A glutamate on a helix, with an arginine one turn away, marks the site on this target, a DUF4279 domain-containing protein from Nonomuraea. The site also takes in a strand and neighbouring loops.

Target sequence: MRIEHSATLRIMSDVHSPIEISEALGVRPSAVTHTGDWELEASAHGNEASLEELIRAVTDPLLGLADKLASLASQGATIELHLTRDLLGPGAGALCFMLDAPVIKLLGEVGAEVWIDEYDEVEWERNAHTPSA

Starting nanobody: QVQLVESGGGLVQAGGSLRLSCAASGSIENVISMGWYRQAPGKQRELVATIYSNGYTNYADSVKGRFTISRDNAKNTVYLQMNSLKPEDTAVYYCRHLGLRGGTVTAYWGQGTQVTVSS

Predicted structure:
């Protein structure tokens, strides 16, 4: 299976800095974006981990913190779970994943949105070599 | 890096029990999950059971109610208690450790241990 995929839990705030978010949650981010967004990210090749496992990697540290996350959200923070698939070769297969009940409960309690992006890198490379009509 | 040492496989009669063990060592911070997969000859490797760092477990339908995964955090060891074994459970069983480092998830696999269930 020729897939790279990731799960990113992102907190965006005009009110709290990433340091303040980390202090409120007691959790260090794995990344801060150029725009100052607080992130937990997990990525893998498809043969090493499923998308469900990546989702758990970025949500498990936050299970039990729904009240703190909801407080950030009530003060204007936006919380997203962003799922990305990069299709790097033939035989990638169908997209299939499940959100476990603890994950659904967390996301619902904090008002998080789920975003899913898929990029076909093989098709992109093929189109890049095709002359303009 | 992570090293995995599996034990507990063998030959058992149908209806019998076995307990597999998998001890993890090395760079084992930030564990996402540990689990067991199995592969019978001519078949694809399949999930048997997974236990996540928060204690959540997941089982293949074919083993629910018969197999139990558990973890001893002090020993960094996971166990698979296999009861009511059937000839269909015959396979090589592999331990898998799934870890997170710097945003990258890496799977480590044991060497496999043979489980053979005679009818």

All structures and outcomes here come from computation, not from experiment. Residues are numbered sequentially along each chain, not by an antibody scheme.

At the start, binder R96 forms a salt bridge with that glutamate, target E53. The binder's CDR1 and CDR2 loops meet the helix, while CDR3 pairs its backbone with target S43 on the strand. Each variant mutates the running best, initially this nanobody, and only improvements carry forward.

What do R96G, L98Q and L100M do together in CDR3?

Result: They are predicted to be very harmful. Binder R96 pairs with target E53, L98 lies against target A49 and E53, and L100 touches target A42. The variant cannot be placed reliably. Losing the charge pair is a plausible cause, but it is not isolated.

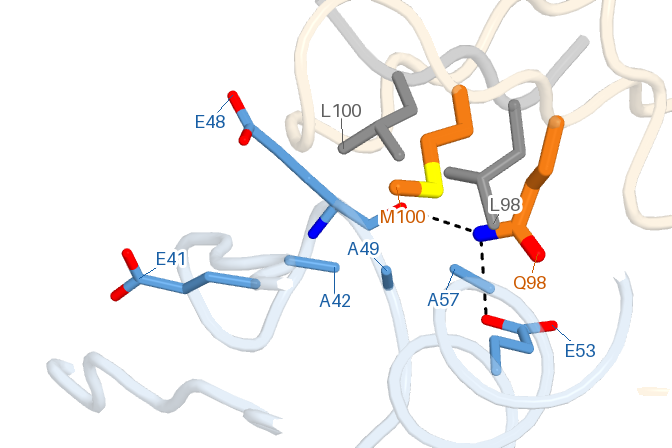
L100M and L98Q near target A42, A49 and E53, with old side chains gray, new ones orange and target residues blue. In every panel, a dashed line is a polar contact in that particular model; the description keeps to bonds found in a majority of the models.

How does S33I with A107V fare?

Result: The variant is expected to be a weaker binder. Binder S33 grazes target E53, and the backbone of binder A107 hydrogen-bonds to target E48. Branched replacements may crowd these acids, though no dependable pose confirms it.

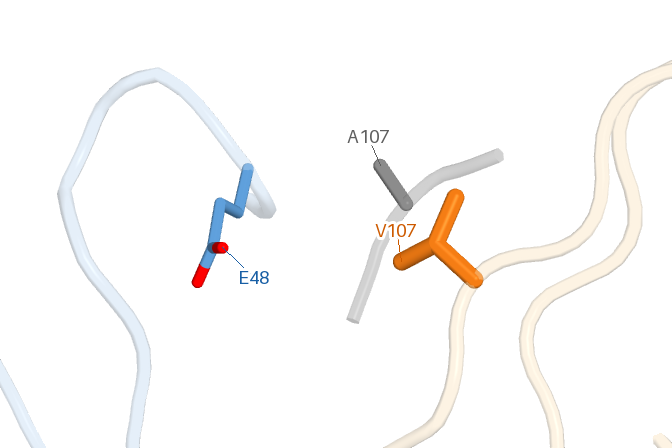
A107V beside target E48.

What about N54W in CDR2?

Result: It is predicted to destabilize the complex greatly. The asparagine hydrogen-bonds to target R56 and D60. A bulky indole probably suits this charged patch poorly, and the binder's placement becomes uncertain.

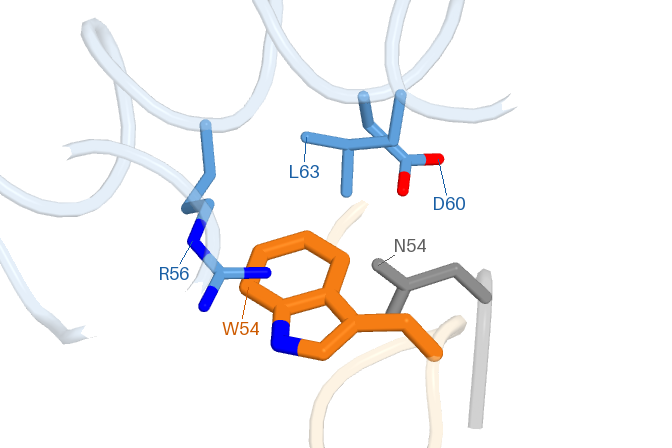
N54W with target R56, D60 and L63.

What does G103H do in CDR3?

Result: This mutation is predicted to be harmful. The glycine bonds to target S43 through its backbone. Histidine could in principle do the same, but no clear pose emerges, so its ring may be hard to accommodate.

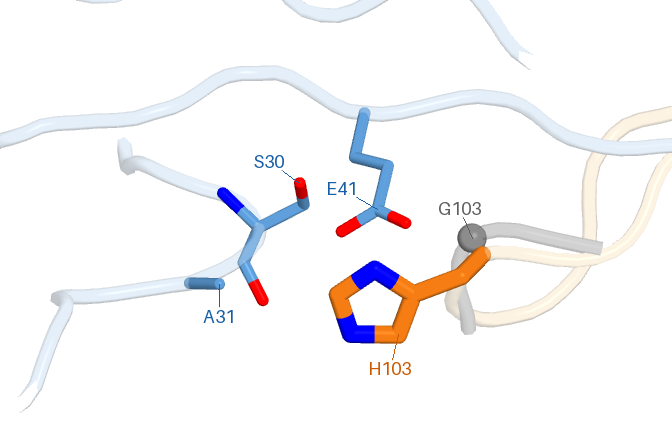
G103H near target S30, A31 and E41.

How does Y56K in CDR2 compare?

Result: A much weaker binder is expected. The tyrosine rests against target R56 and D100. The variant has no settled pose, perhaps because lysine removes a flat packing surface and brings positive charge near the arginine.

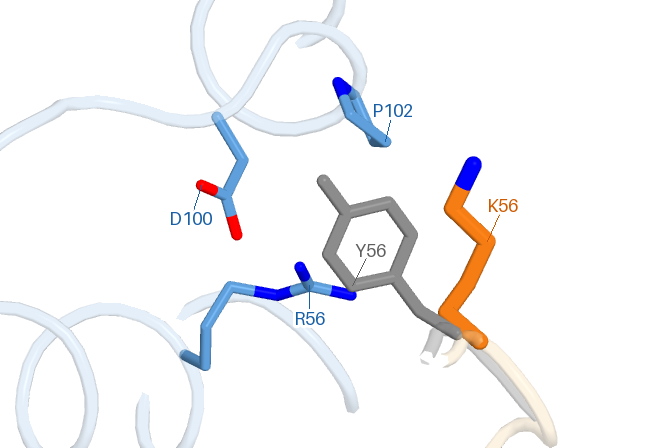
Y56K laid onto the earlier pose, with target R56, D100 and P102.

What happens with N54F and G103Y?

Result: The pair is predicted to destabilize the complex. Phenylalanine cannot replace the asparagine's hydrogen bonds to target R56 and D60, and tyrosine adds bulk where glycine meets target S43. Either could be responsible, and the new geometry is unresolved.

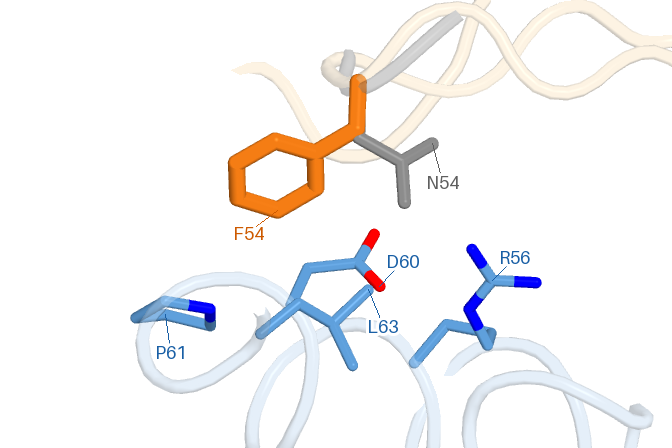
N54F overlaid on the earlier pose, near target R56, D60 and L63.

And V105K in CDR3?

Result: It is predicted to be severely harmful. The valine nestles among target A42, S43, A44 and L54 while pairing backbones with S43. This largely nonpolar spot probably disfavors a long, charged side chain, and no reliable pose is found.

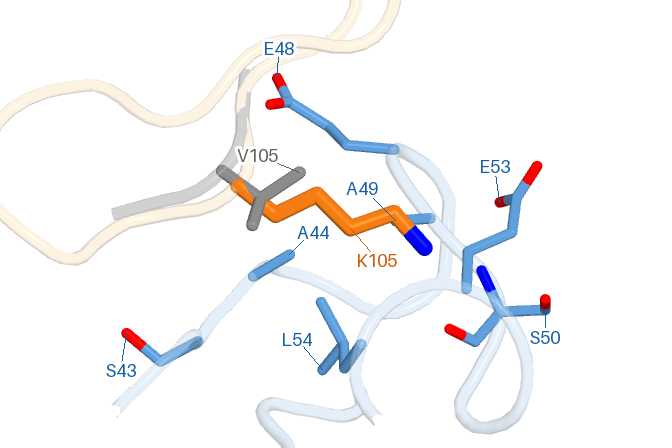
V105K on the earlier pose, with target S43, A44 and L54.

What follows from Y52K, L98F and G103K?

Result: Predicted binding is far weaker. Binder Y52 covers target E53 and R56, binder L98 meets target A49 and E53, and binder G103 bonds to target S43. With helix and strand contacts altered together and no trustworthy pose, the cause cannot be assigned.

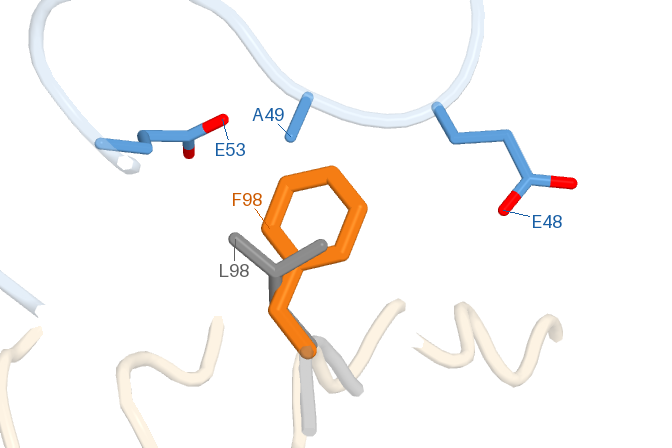
L98F superimposed on the earlier pose, beside target E48, A49 and E53.

What does G103T do?

Result: It is predicted to be helpful, and the variant becomes the running best. Threonine keeps the backbone pairing with target S43 and adds packing against target E41, suggesting that a compact side chain fits where histidine does not. However, another bond to S43 disappears, as do binder Y52's packing with target E53 and binder N54's bonds to target R56 and D60. The contacts therefore explain the gain only partly.

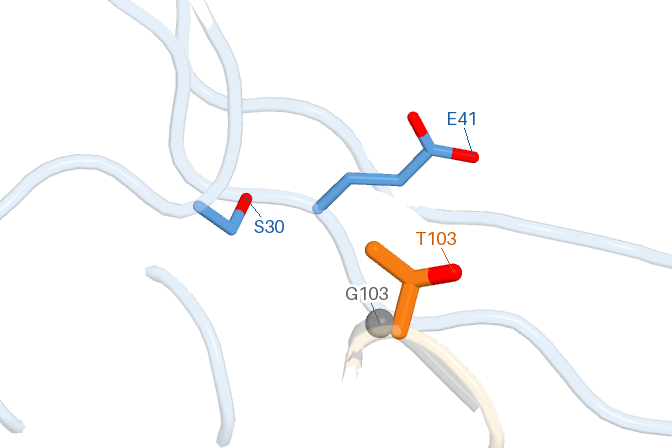
G103T beside target S30 and E41.

How do L100Q and V105I fare?

Result: The variant is expected to bind more weakly than the running best. Glutamine trades leucine's packing against target A42 for a hydrogen bond to the backbone of target E41. Isoleucine keeps contact with target A42 and L54 and the S43 backbone pairing, but stops packing against S43. Binder T103 also gains a bond to target S43, so added hydrogen bonds apparently do not offset the altered packing.

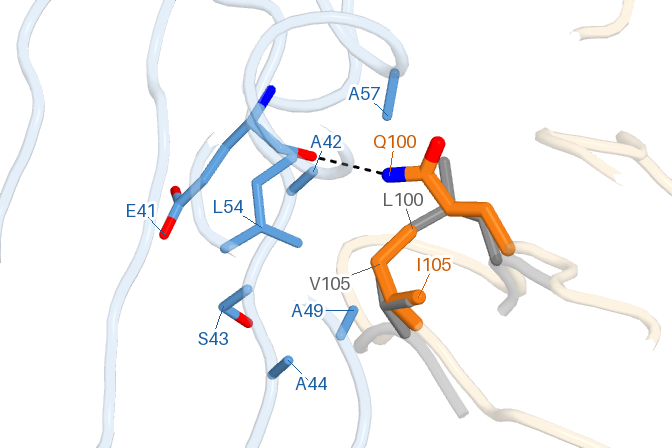
V105I and L100Q with target E41, A42, S43 and L54.

What about T103M with V105T?

Result: Together they are predicted to destabilize the complex sharply. Both original residues pair with the backbone of target S43, and the variant's placement is unclear. Methionine may be too long beside target E41, or threonine too polar beside target L54.

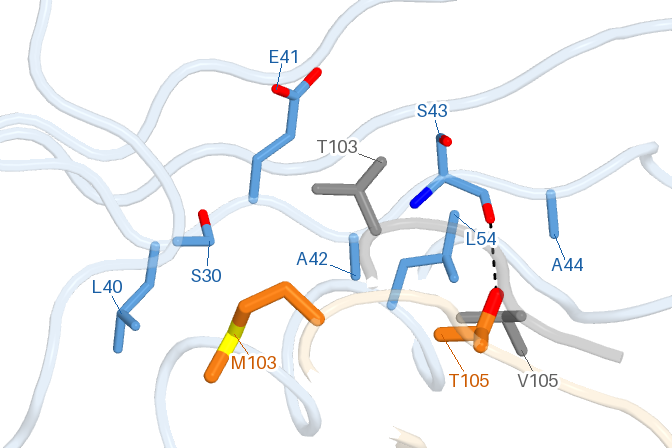
V105T and T103M near target E41, S43 and L54.

What is the effect of L98M?

Result: It is predicted to be highly harmful. The leucine sits against target A49 and E53. Methionine is also hydrophobic but yields no dependable pose, which suggests that leucine's branched shape matters.

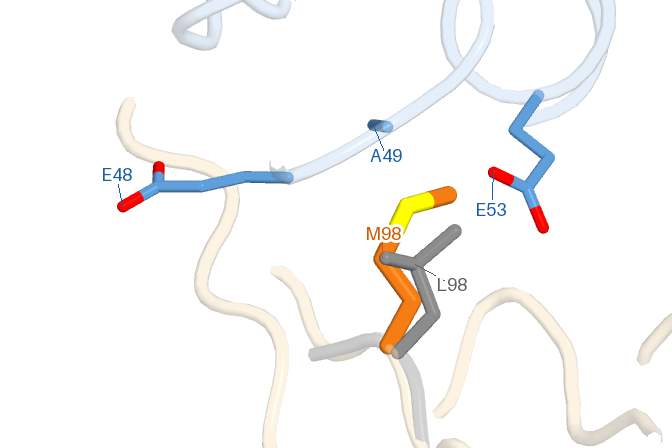
L98M with target E48, A49 and E53.

How do I32V and V105A compare?

Result: They are predicted to stabilize the complex, and both join the running best. Binder V32 still touches target A57, while binder A105 gives up valine's packing but keeps its backbone bond to target S43. Elsewhere, binder S33 gains a hydrogen bond to target E53, and binder Y52 and N54 regain contact with target E53 and R56, respectively. Smaller side chains may let the binder settle against the helix, though neither mutation is tested alone.

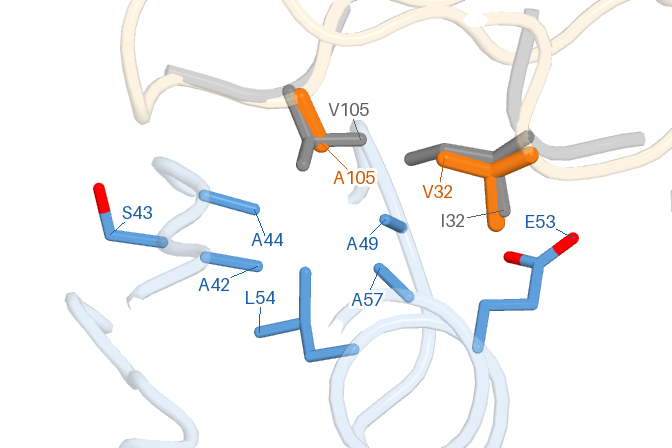
V105A and I32V near target S43, L54 and A57.

What do L98Y and A105L do?

Result: This variant is expected to be a far weaker binder. Tyrosine enlarges the residue facing target A49 and E53, and leucine enlarges the one paired with target S43. Crowding is plausible, but there is no reliable pose to show it.

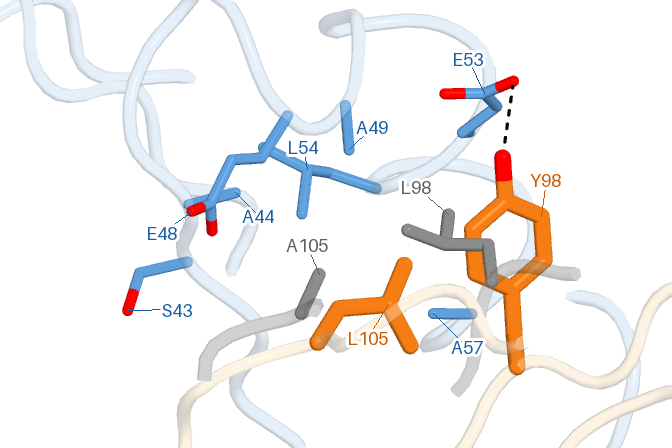
A105L and L98Y with target S43, A49, E53 and L54.

What happens with V31L, S53R and N54D?

Result: A stronger binder is expected, and all three mutations enter the running best. Binder D54 turns a hydrogen bond with target R56 into a salt bridge and keeps the packing against target L63. Binder position 53 only brushes target D60 before and after, and position 31 makes no lasting target contact. The charge pair is the most visible change, but its contribution is not isolated.

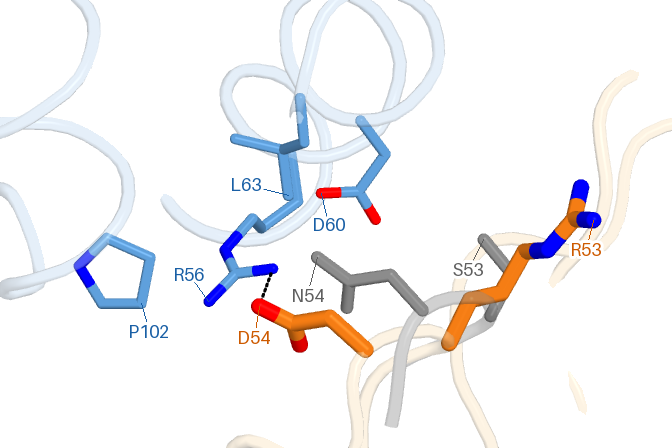
N54D and S53R beside target R56, D60 and L63.

How does R96Y with L100P fare?

Result: The pair is predicted to be very harmful. Binder R96 forms the salt bridge with target E53 and bonds to the backbone of target E48, while binder L100 lies against target A42 and A57. Tyrosine lacks the charge and proline may distort CDR3, though the variant's pose is uncertain.

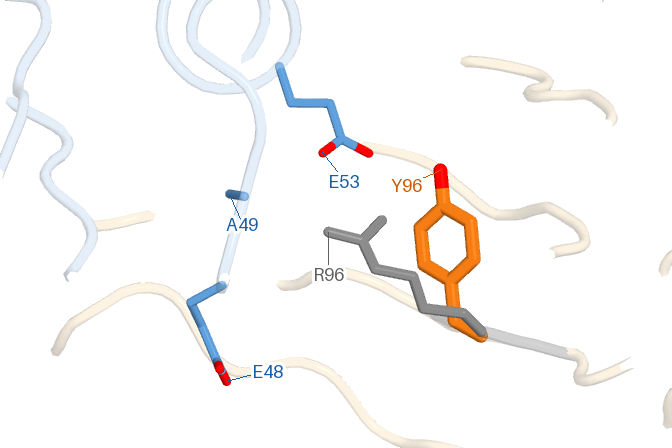
R96Y laid onto the earlier pose, near target E48, A49 and E53.

What about S33K with T104A?

Result: Strong destabilization of the complex is predicted. Binder S33 hydrogen-bonds to target E53, whereas binder T104 only skims target S43. Lysine complements the glutamate's charge but may not fit where serine does. Without a settled pose, this remains conjecture.

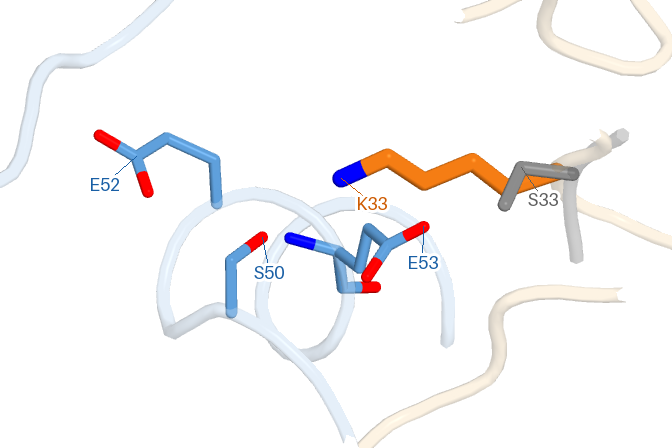
S33K overlaid on the earlier pose, with target S50, E52 and E53.

Which design is best overall?

The variant carrying V31L, I32V, S53R, N54D, G103T and V105A is expected to bind much more strongly than the start, and its interface is modelled with confidence.

Final sequence: QVQLVESGGGLVQAGGSLRLSCAASGSIENLVSMGWYRQAPGKQRELVATIYRDGYTNYADSVKGRFTISRDNAKNTVYLQMNSLKPEDTAVYYCRHLGLRGTTATAYWGQGTQVTVSS

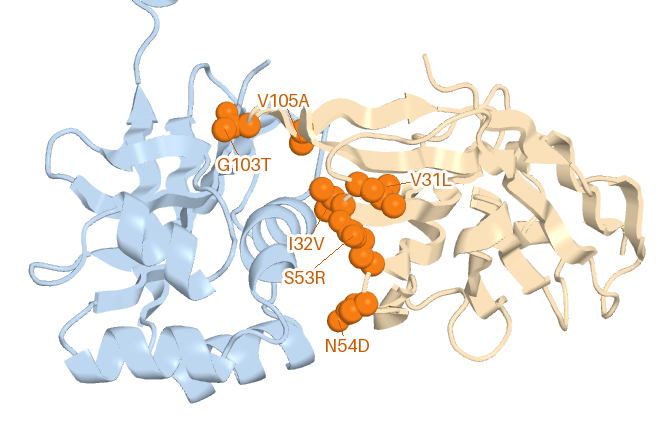
The final complex, with the target pale blue, the binder pale orange and side chains that differ from the start as orange spheres.

What does this target want from a binder?

At the helix, the predictions favor complementary charges: binder R96 against target E53 and binder D54 against target R56. Around these, the binder offers a small hydrogen-bonding S33, aromatic Y52 and Y56, and aliphatic V32, L98 and L100. At the strand, they favor backbone pairing with target S43 through compact residues, threonine at binder position 103 and alanine at 105.

Single mutations of the binder argue against tryptophan at 54, lysine at 56 or 105, methionine at 98 and histidine at 103. Combined mutations suggest, less firmly, keeping binder R96 and L100 and avoiding bulk at binder positions 33 and 105.